# Reading a Binding Site Through Its Tyrosine

A tyrosine stands near the middle of this site, offering a binder two things at once: a broad aromatic ring to pack against and a hydroxyl group that can hydrogen-bond. It belongs to hypoxanthine phosphoribosyltransferase from a Bacillota bacterium, an enzyme that recycles purine bases into nucleotides. The binder is a minibinder of 65 residues.

Target sequence: MKEMVMSQDEIQSVCQKLGSQLTQALIHEEKIPLFVGVMKGALNFFYSLIPNVKMEIFTDFVETSSYEGTQSTGTVTLTKDLSFNPDGRTVVIVEDVVDTGLSMKYLIAYLKSHYKPKRILICALFDKQAMRKEEVQVDFSGMVLKENKFLVGFGLDYRELERQLPYVYVPEEKDIQEMDALLDQDKAI

Starting binder sequence: SEAEERERRERYNRNLDRQFVQYFRRQGSRPDAFVQRFLQQMLQRAQREYAGDSARELEREIERV

Backbone model:
Amino acid sequence: MKEMVMSQDEIQSVCQKLGSQLTQALIHEEKIPLFVGVMKGALNFFYSLIPNVKMEIFTDFVETSSYEGTQSTGTVTLTKDLSFNPDGRTVVIVEDVVDTGLSMKYLIAYLKSHYKPKRILICALFDKQAMRKEEVQVDFSGMVLKENKFLVGFGLDYRELERQLPYVYVPEEKDIQEMDALLDQDKAI
Amino acid sequence: SEAEERERRERYNRNLDRQFVQYFRRQGSRPDAFVQRFLQQMLQRAQREYAGDSARELEREIERV
């Protein structure tokens, strides 16, 4: 039986709670805050979270990549930059998961070196502390994970499969084998 | 009031929907199956929840992606 990490209802409850926390933290800001989703993985979380932030905000998106071909290189590159100027604003980076912290450390350094944000906050659906290698603090999290679990669903994928699920689970070995077989069949056609 | 809050939420959601649609349109390529499903779910929510012509306007914007 698949391990359910966060059901559809739990995700909605977490987004409501996080939205309230973010509102309380930001309601007295002089400049409208900028929320930045890290695409493509954060799409579902961003879309569910933002309506629960009960104040005026600006939104934007960035894209990062940590691989050449199919292998991670340990190098993070920004493949799409901000369109909205973050200067003088509190920036909230919205991410689906922070694991090693490598991509987040790069993104924070990039924003600080190319722009003049007032401050940068991190909101992540999952804070995978067991995987942390970089000194990166997640300011708002939906769930802290102290064990290494591979998460699928709600924007999180296995080889691009199952991002569309309305929940997050840990696949069993048979689930991985079924997805691999489906992808092998797809390539053969 | 409740009516004022409902209108604020709808306006906020419409602006967010538009920003997502514009983001995907700027990619310059046909959206993959995941993005297509996401946009259809967005439209379905708009059809259930938005007043007036707002869902039809969103549908036209999505068609341009």

That tyrosine is the target's Tyr47. Around it on the same helix lie Leu43, Phe46, Ile50 and Pro51, a largely greasy strip. Charge frames the strip: Lys40 and Lys54 are positive, Glu56 and Glu63 negative. The starting binder lays two helices here. Helix 1 brings Tyr12, Leu16, Asp17, Gln19, Phe20, Tyr23 and Phe24; helix 2 brings Phe34, Arg37, Phe38, Met42 and Arg45.

Structures and outcomes alike are computed, not measured, so whether any of these designs truly binds is unknown. Each variant is compared with the parent sequence, meaning the best design so far.

## 1. F38M

Binder residue Phe38, on helix 2, packs against the target's Leu43 and Tyr47. The replacement F38M swaps its aromatic ring for a flexible, still nonpolar chain. Is a greasy side chain of another shape good enough here?

The variant underperforms the parent sequence by a wide margin in silico, so the parent stays. The model no longer places the binder with confidence, leaving no new contacts to read. Losing the flat ring may matter, though the contacts cannot show it.

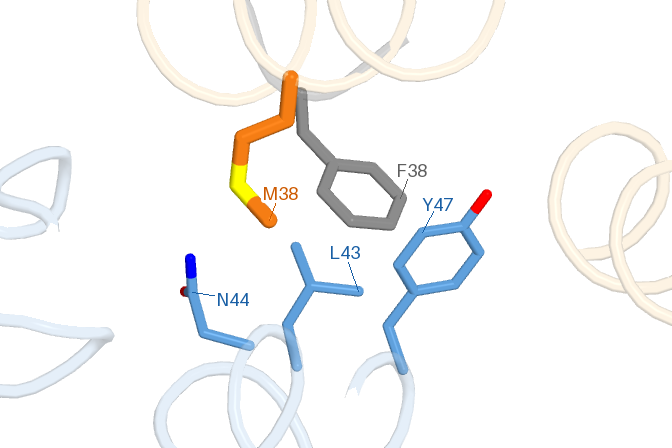
F38M on the binder, laid onto the parent's pose, with the old side chain in gray, the new one in orange and target residues Leu43, Asn44 and Tyr47 in blue. Throughout, dashed lines are the polar contacts of just the one model drawn; only those that persist from model to model count as bonds in the text.

## 2. Q36R

Gln36 also sits on helix 2, but it has no steady contact with the target. Q36R adds length and a positive charge. Does that matter at a position that touches nothing?

Predicted binding is essentially unchanged, and the parent sequence is kept. Arg36 finds no steady partner either, which probably explains the flat result.

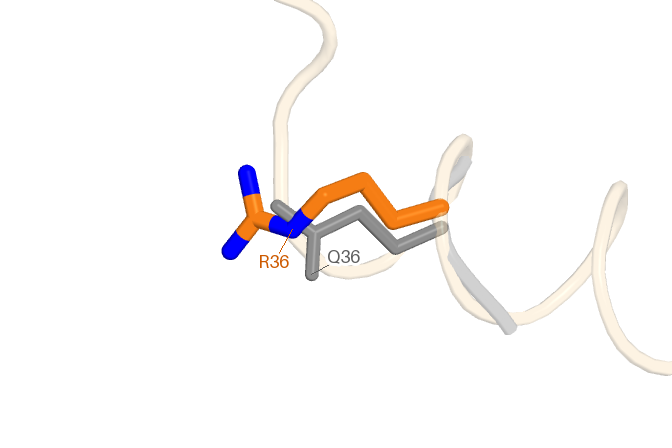
Q36R on the binder, with no target residue close enough to be drawn.

## 3. F20Y and F34Q

Two replacements arrive together. Phe20, on helix 1, packs on the target's Leu43, Phe46, Tyr47 and Phe61; F20Y keeps the ring and adds a hydroxyl. Phe34, at the start of helix 2, packs on Lys40, Leu43, Asn44, Arg163 and Gln164; F34Q trades its ring for a smaller polar group. Can the binder afford to give up that much greasy surface?

The variant ranks far higher than its parent and becomes the new parent sequence. Tyr20 keeps all four packing partners and adds hydrogen bonds to the backbone of Leu43 and Tyr47, while Gln34 keeps only Arg163. Elsewhere, binder Tyr12 now reaches Glu56. The added hydrogen bonds are a plausible source of the gain, but the pair was tested as one, so neither replacement can claim it.

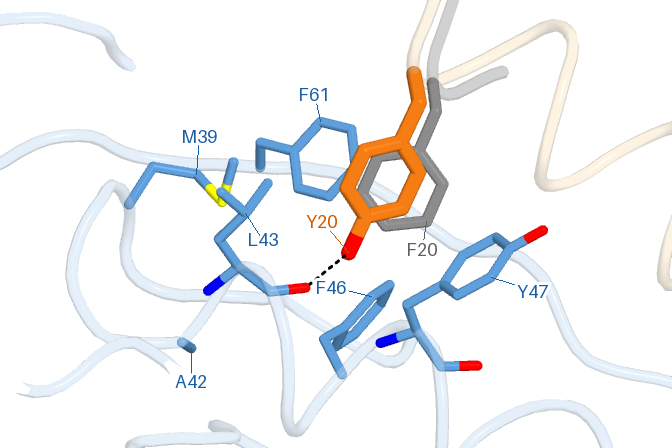
F20Y on the binder, with target residues Met39, Ala42, Leu43, Phe46, Tyr47 and Phe61.

## 4. Y23L and V35A

Binder Tyr23, on helix 1, packs on the target's Met39, Phe61, Glu63 and Lys80, and hydrogen-bonds to Glu63. Y23L leaves a smaller, purely greasy side chain. Alongside it, V35A trims a helix 2 residue that only grazes Lys40. Will packing alone hold this edge of the site?

The predicted effect is strongly negative, and the parent sequence stands. With no trustworthy placement of the binder, new contacts cannot be listed. Leucine cannot make tyrosine's side-chain hydrogen bond, a likely part of the loss, although V35A came along and its share is unknown.

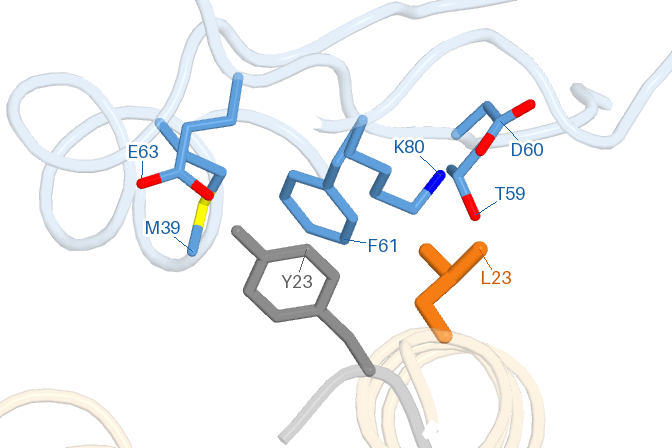
Y23L on the binder, with target residues Met39, Thr59, Asp60, Phe61, Glu63 and Lys80.

## 5. D17K

Asp17 of the binder, in the middle of helix 1, hydrogen-bonds to the target's Tyr47 and packs against it. D17K reverses the charge and lengthens the side chain. Could a lysine serve the same tyrosine?

This replacement is computed to be highly unfavorable, and the parent sequence does not change. The modelled binding arrangement is lost. Lysine differs from aspartate in both size and charge, and either could be to blame.

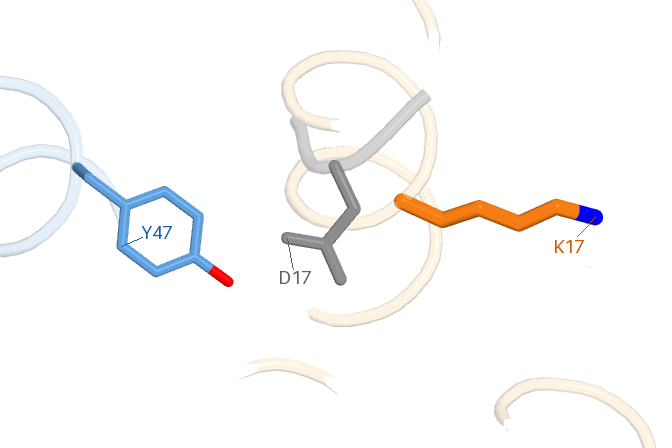
D17K on the binder, laid onto the parent's pose, with target residue Tyr47.

## 6. F38L

Back to Phe38, still packed on the target's Leu43 and Tyr47. F38L offers a compact, branched, nonpolar side chain. Does it fare differently from methionine?

It does: the variant outperforms the parent sequence and replaces it. Leu38 keeps both packing partners, while nearby Gln34 gains a hydrogen bond to Asn44 and packing on Leu43, and Ala33 meets Gln164. A smaller side chain may let these neighbors settle closer. Nonpolar character alone is not the explanation, since methionine has it too, though it was tried in an earlier parent.

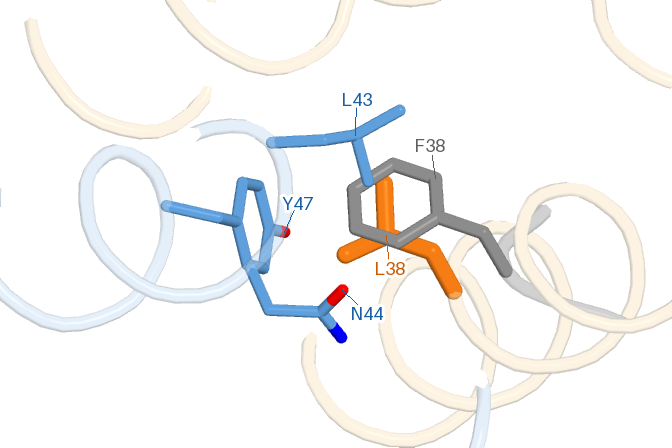
F38L on the binder, with target residues Leu43, Asn44 and Tyr47.

## 7. Y20F and Q34W

Tyr20 now hydrogen-bonds to the backbone of the target's Leu43 and Tyr47 and packs on Leu43, Phe46, Tyr47 and Phe61. Y20F removes only the hydroxyl. Gln34 packs on Leu43, Arg163 and Gln164 and hydrogen-bonds to Asn44; Q34W puts a large aromatic group there. Does more greasy surface help at these two positions?

The variant ranks far lower, so the parent sequence is retained. No confident interface remains to inspect. Phenylalanine cannot make the hydroxyl's hydrogen bonds and tryptophan is much bulkier than glutamine, but the two effects cannot be separated.

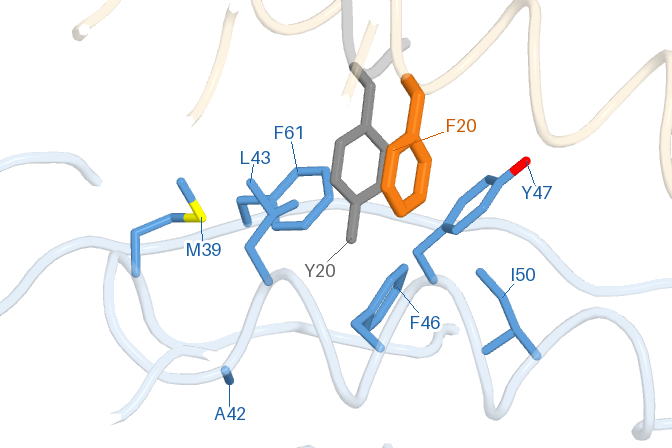
Y20F on the binder, with target residues Met39, Ala42, Leu43, Phe46, Tyr47, Ile50 and Phe61.

## 8. E63R

The binder has its own Glu63, on helix 3, not to be confused with the target's Glu63. It makes no steady contact with the target. E63R reverses its charge. Is that felt at the interface?

In silico the variant is about level with the parent sequence, which remains in place. Arg63 touches nothing steadily, so a neutral result is unsurprising.

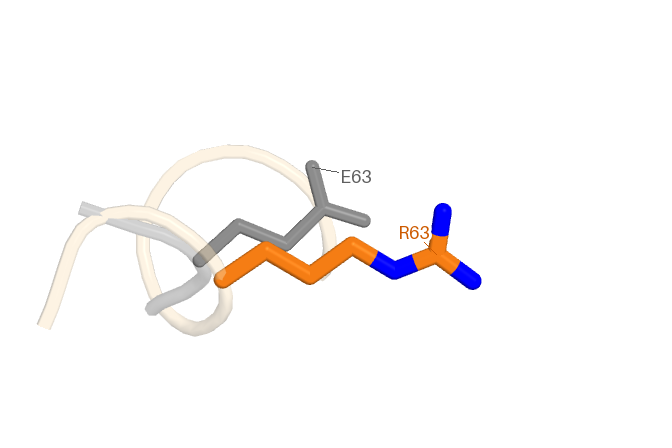
E63R on the binder, with no target residue close enough to be drawn.

## 9. R8E

Arg8, near the start of helix 1, has no steady target contact in the parent. R8E turns a positive side chain negative. Is this position as indifferent as the last?

No: predicted binding is plainly weaker, and the parent sequence is kept. Glu8 lies close to the target's Glu56, and two negative charges repel, a likely reason for the drop. Binder Tyr20 gains packing on Met39, evidently without making up for it.

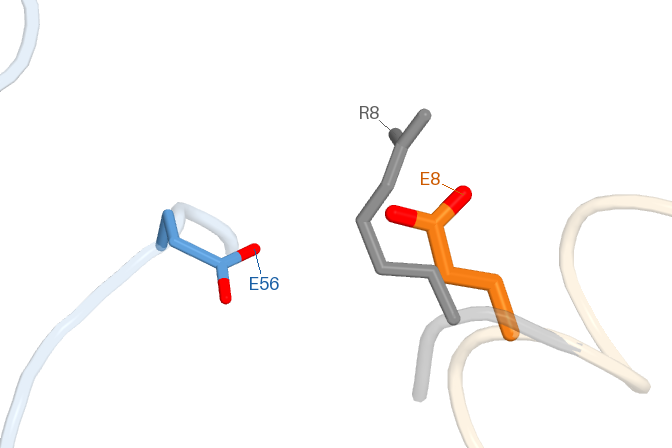
R8E on the binder, with target residue Glu56.

## 10. L38Y

Leu38 packs on the target's Leu43 and Tyr47. L38Y restores an aromatic ring, this time with a hydroxyl. Would the polar tip find a use?

The replacement is computed to be very unfavorable, and Leu38 stays in the parent sequence. The model gives no dependable placement. Tyrosine is larger and more polar than leucine, which may suit this spot poorly.

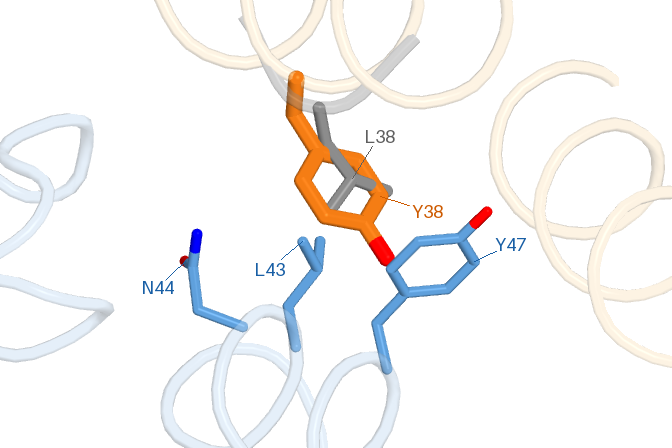
L38Y on the binder, laid onto the parent's pose, with target residues Leu43, Asn44 and Tyr47.

## 11. D17N

Asp17 hydrogen-bonds to the target's Tyr47. D17N keeps nearly the same size but removes the negative charge. Is the hydrogen bond all that counts?

Apparently not. The variant ranks lower, a clear loss though smaller than lysine's, and the parent sequence carries on. Asn17 still hydrogen-bonds to Tyr47, but binder Arg45 loses its own hydrogen bond to that residue. The negative charge itself seems to be worth something here.

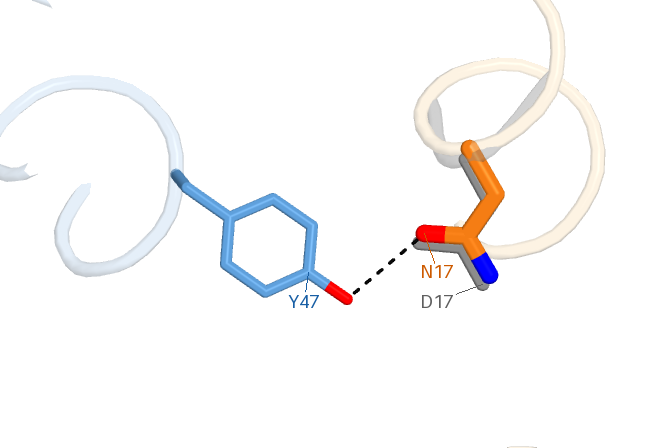
D17N on the binder, with target residue Tyr47.

## 12. R9I

Arg9, on helix 1, comes only marginally near the target's Lys54, a like charge. R9I removes the positive charge and offers a greasy side chain. Does relieving that mismatch pay?

Predicted binding stays about the same, so the parent sequence is unchanged. Ile9 makes no steady contact, and the original brush with Lys54 was probably too slight to matter.

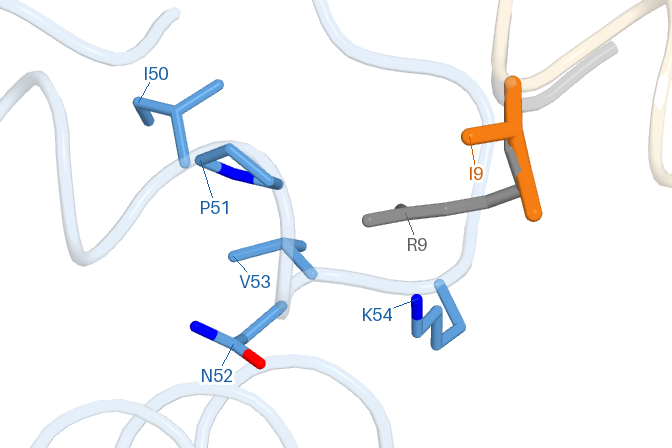
R9I on the binder, with target residues Ile50, Pro51, Asn52, Val53 and Lys54.

## 13. Y12Q

Tyr12, on helix 1, packs on the target's Glu56 and hydrogen-bonds to it. Y12Q gives up the ring for a shorter polar side chain. Can glutamine repay the loss?

The predicted effect is positive, and the variant becomes the parent sequence. Gln12 hydrogen-bonds to the backbone of Ile50 and Val53 and packs on Ile50 and Ile57. Arg8 now packs on Lys54 and Met55 and hydrogen-bonds to the backbone of Met55, while Tyr23 lets go of Lys80. The new backbone hydrogen bonds likely outweigh the lost contact with Glu56.

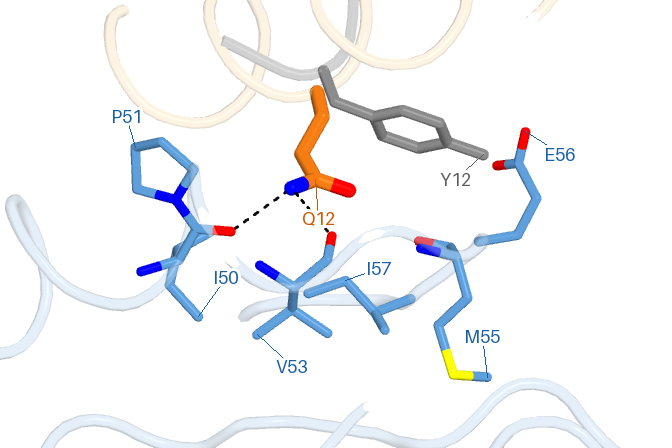
Y12Q on the binder, with target residues Ile50, Pro51, Val53, Met55, Glu56 and Ile57.

## 14. Q19L and L38Y

Gln19, on helix 1, hydrogen-bonds to the target's Thr59, side chain and backbone, and packs on Thr59 and Phe61. Q19L makes it greasy. L38Y returns as its companion, again replacing a leucine packed on Leu43 and Tyr47. Does the new setting change the answer for tyrosine?

The variant falls far behind, and the parent sequence holds. Leu19 packs on Thr59, Asp60 and Phe61 but has no hydrogen bonds. Tyr38 hydrogen-bonds to Asn44 and the backbone of Arg163, yet no longer packs on Tyr47, and Gln34 loses its hydrogen bond to Asn44. L38Y had already done badly alone, so the part played by Q19L stays open.

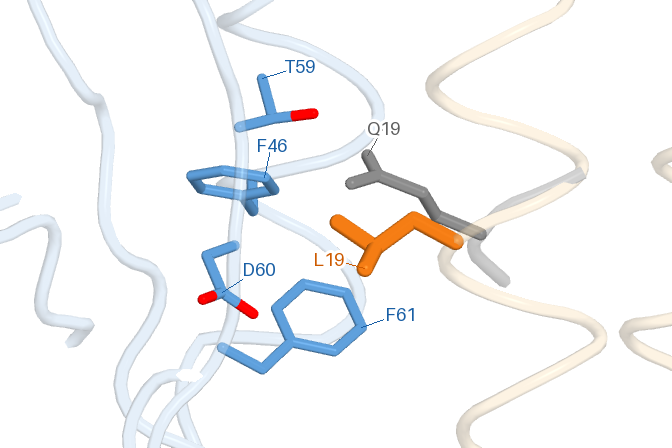
Q19L on the binder, with target residues Phe46, Thr59, Asp60 and Phe61.

## 15. M42R

Met42, on helix 2, packs on the target's Tyr47. M42R substitutes a long, charged side chain. Can arginine cover the same ring?

It does still pack on Tyr47, yet the variant ranks far lower and the parent sequence is kept. Binder Gln41 loses Tyr47, Ala33 loses Gln164, and Tyr23 trades its packing on Glu63 for Lys80. A charged group is probably a poor substitute for a nonpolar one here.

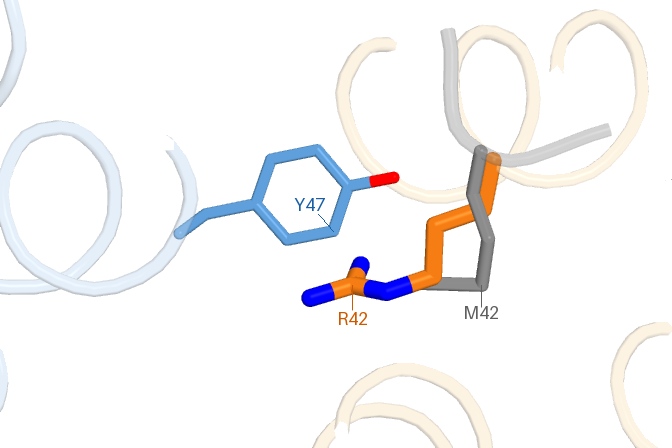
M42R on the binder, with target residue Tyr47.

## 16. Y23R

Tyr23 packs on the target's Met39, Phe61 and Glu63 and hydrogen-bonds to Glu63. Y23R brings a positive charge toward that acid. Is opposite charge a fair exchange for the ring?

The replacement is computed to be strongly unfavorable, and the parent sequence remains. No confident pose survives to show where Arg23 goes. Losing the aromatic ring is the likeliest cost, one that charge attraction does not appear to cover.

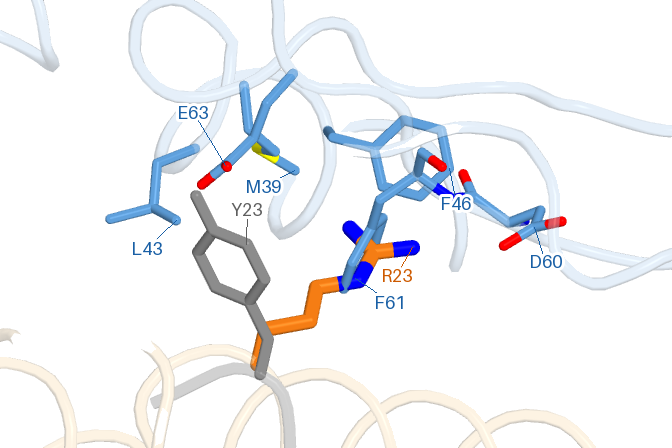
Y23R on the binder, laid onto the parent's pose, with target residues Met39, Leu43, Phe46, Asp60, Phe61 and Glu63.

## The best design

The best design carries Y12Q, F20Y, F34Q and F38L. It ranks far higher than the starting binder in silico, with a confidently modelled interface.

Final binder sequence: SEAEERERRERQNRNLDRQYVQYFRRQGSRPDAQVQRLLQQMLQRAQREYAGDSARELEREIERV

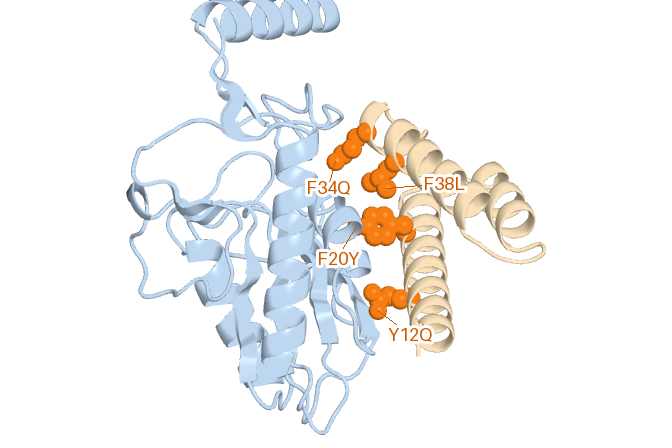
The whole final complex, with the target in pale blue, the binder in pale orange and the side chains that differ from the start as orange spheres.

## What this target wants from a binder

The predictions favor a binder that packs on the greasy helix around Tyr47 while hydrogen-bonding at its edges. Position 38 favors leucine: phenylalanine ranks lower, and methionine and tyrosine fare badly. Position 42 favors nonpolar methionine over arginine. Position 17 favors aspartate, with asparagine weaker and lysine much worse.

Position 23 favors tyrosine, which combines a ring with a hydrogen bond to the target's Glu63; arginine fails there, as does leucine, though leucine was tested only with V35A. Position 12 favors glutamine, which reaches the backbone of Ile50 and Val53. Tyrosine at 20 and glutamine at 34 look good as a pair, but their separate worth is unresolved, as is the value of Gln19.

Near Glu56, the predictions advise against negative charge: Arg8 is preferred to glutamate. The modelled salt bridges from Arg11 to Glu56 and from Asp32 to Lys40 fit the same charge logic, but neither was tested. Changes at positions 9, 36 and 63 of the binder, which barely meet the target or miss it entirely, make little predicted difference, so design effort is better spent where the side chains touch.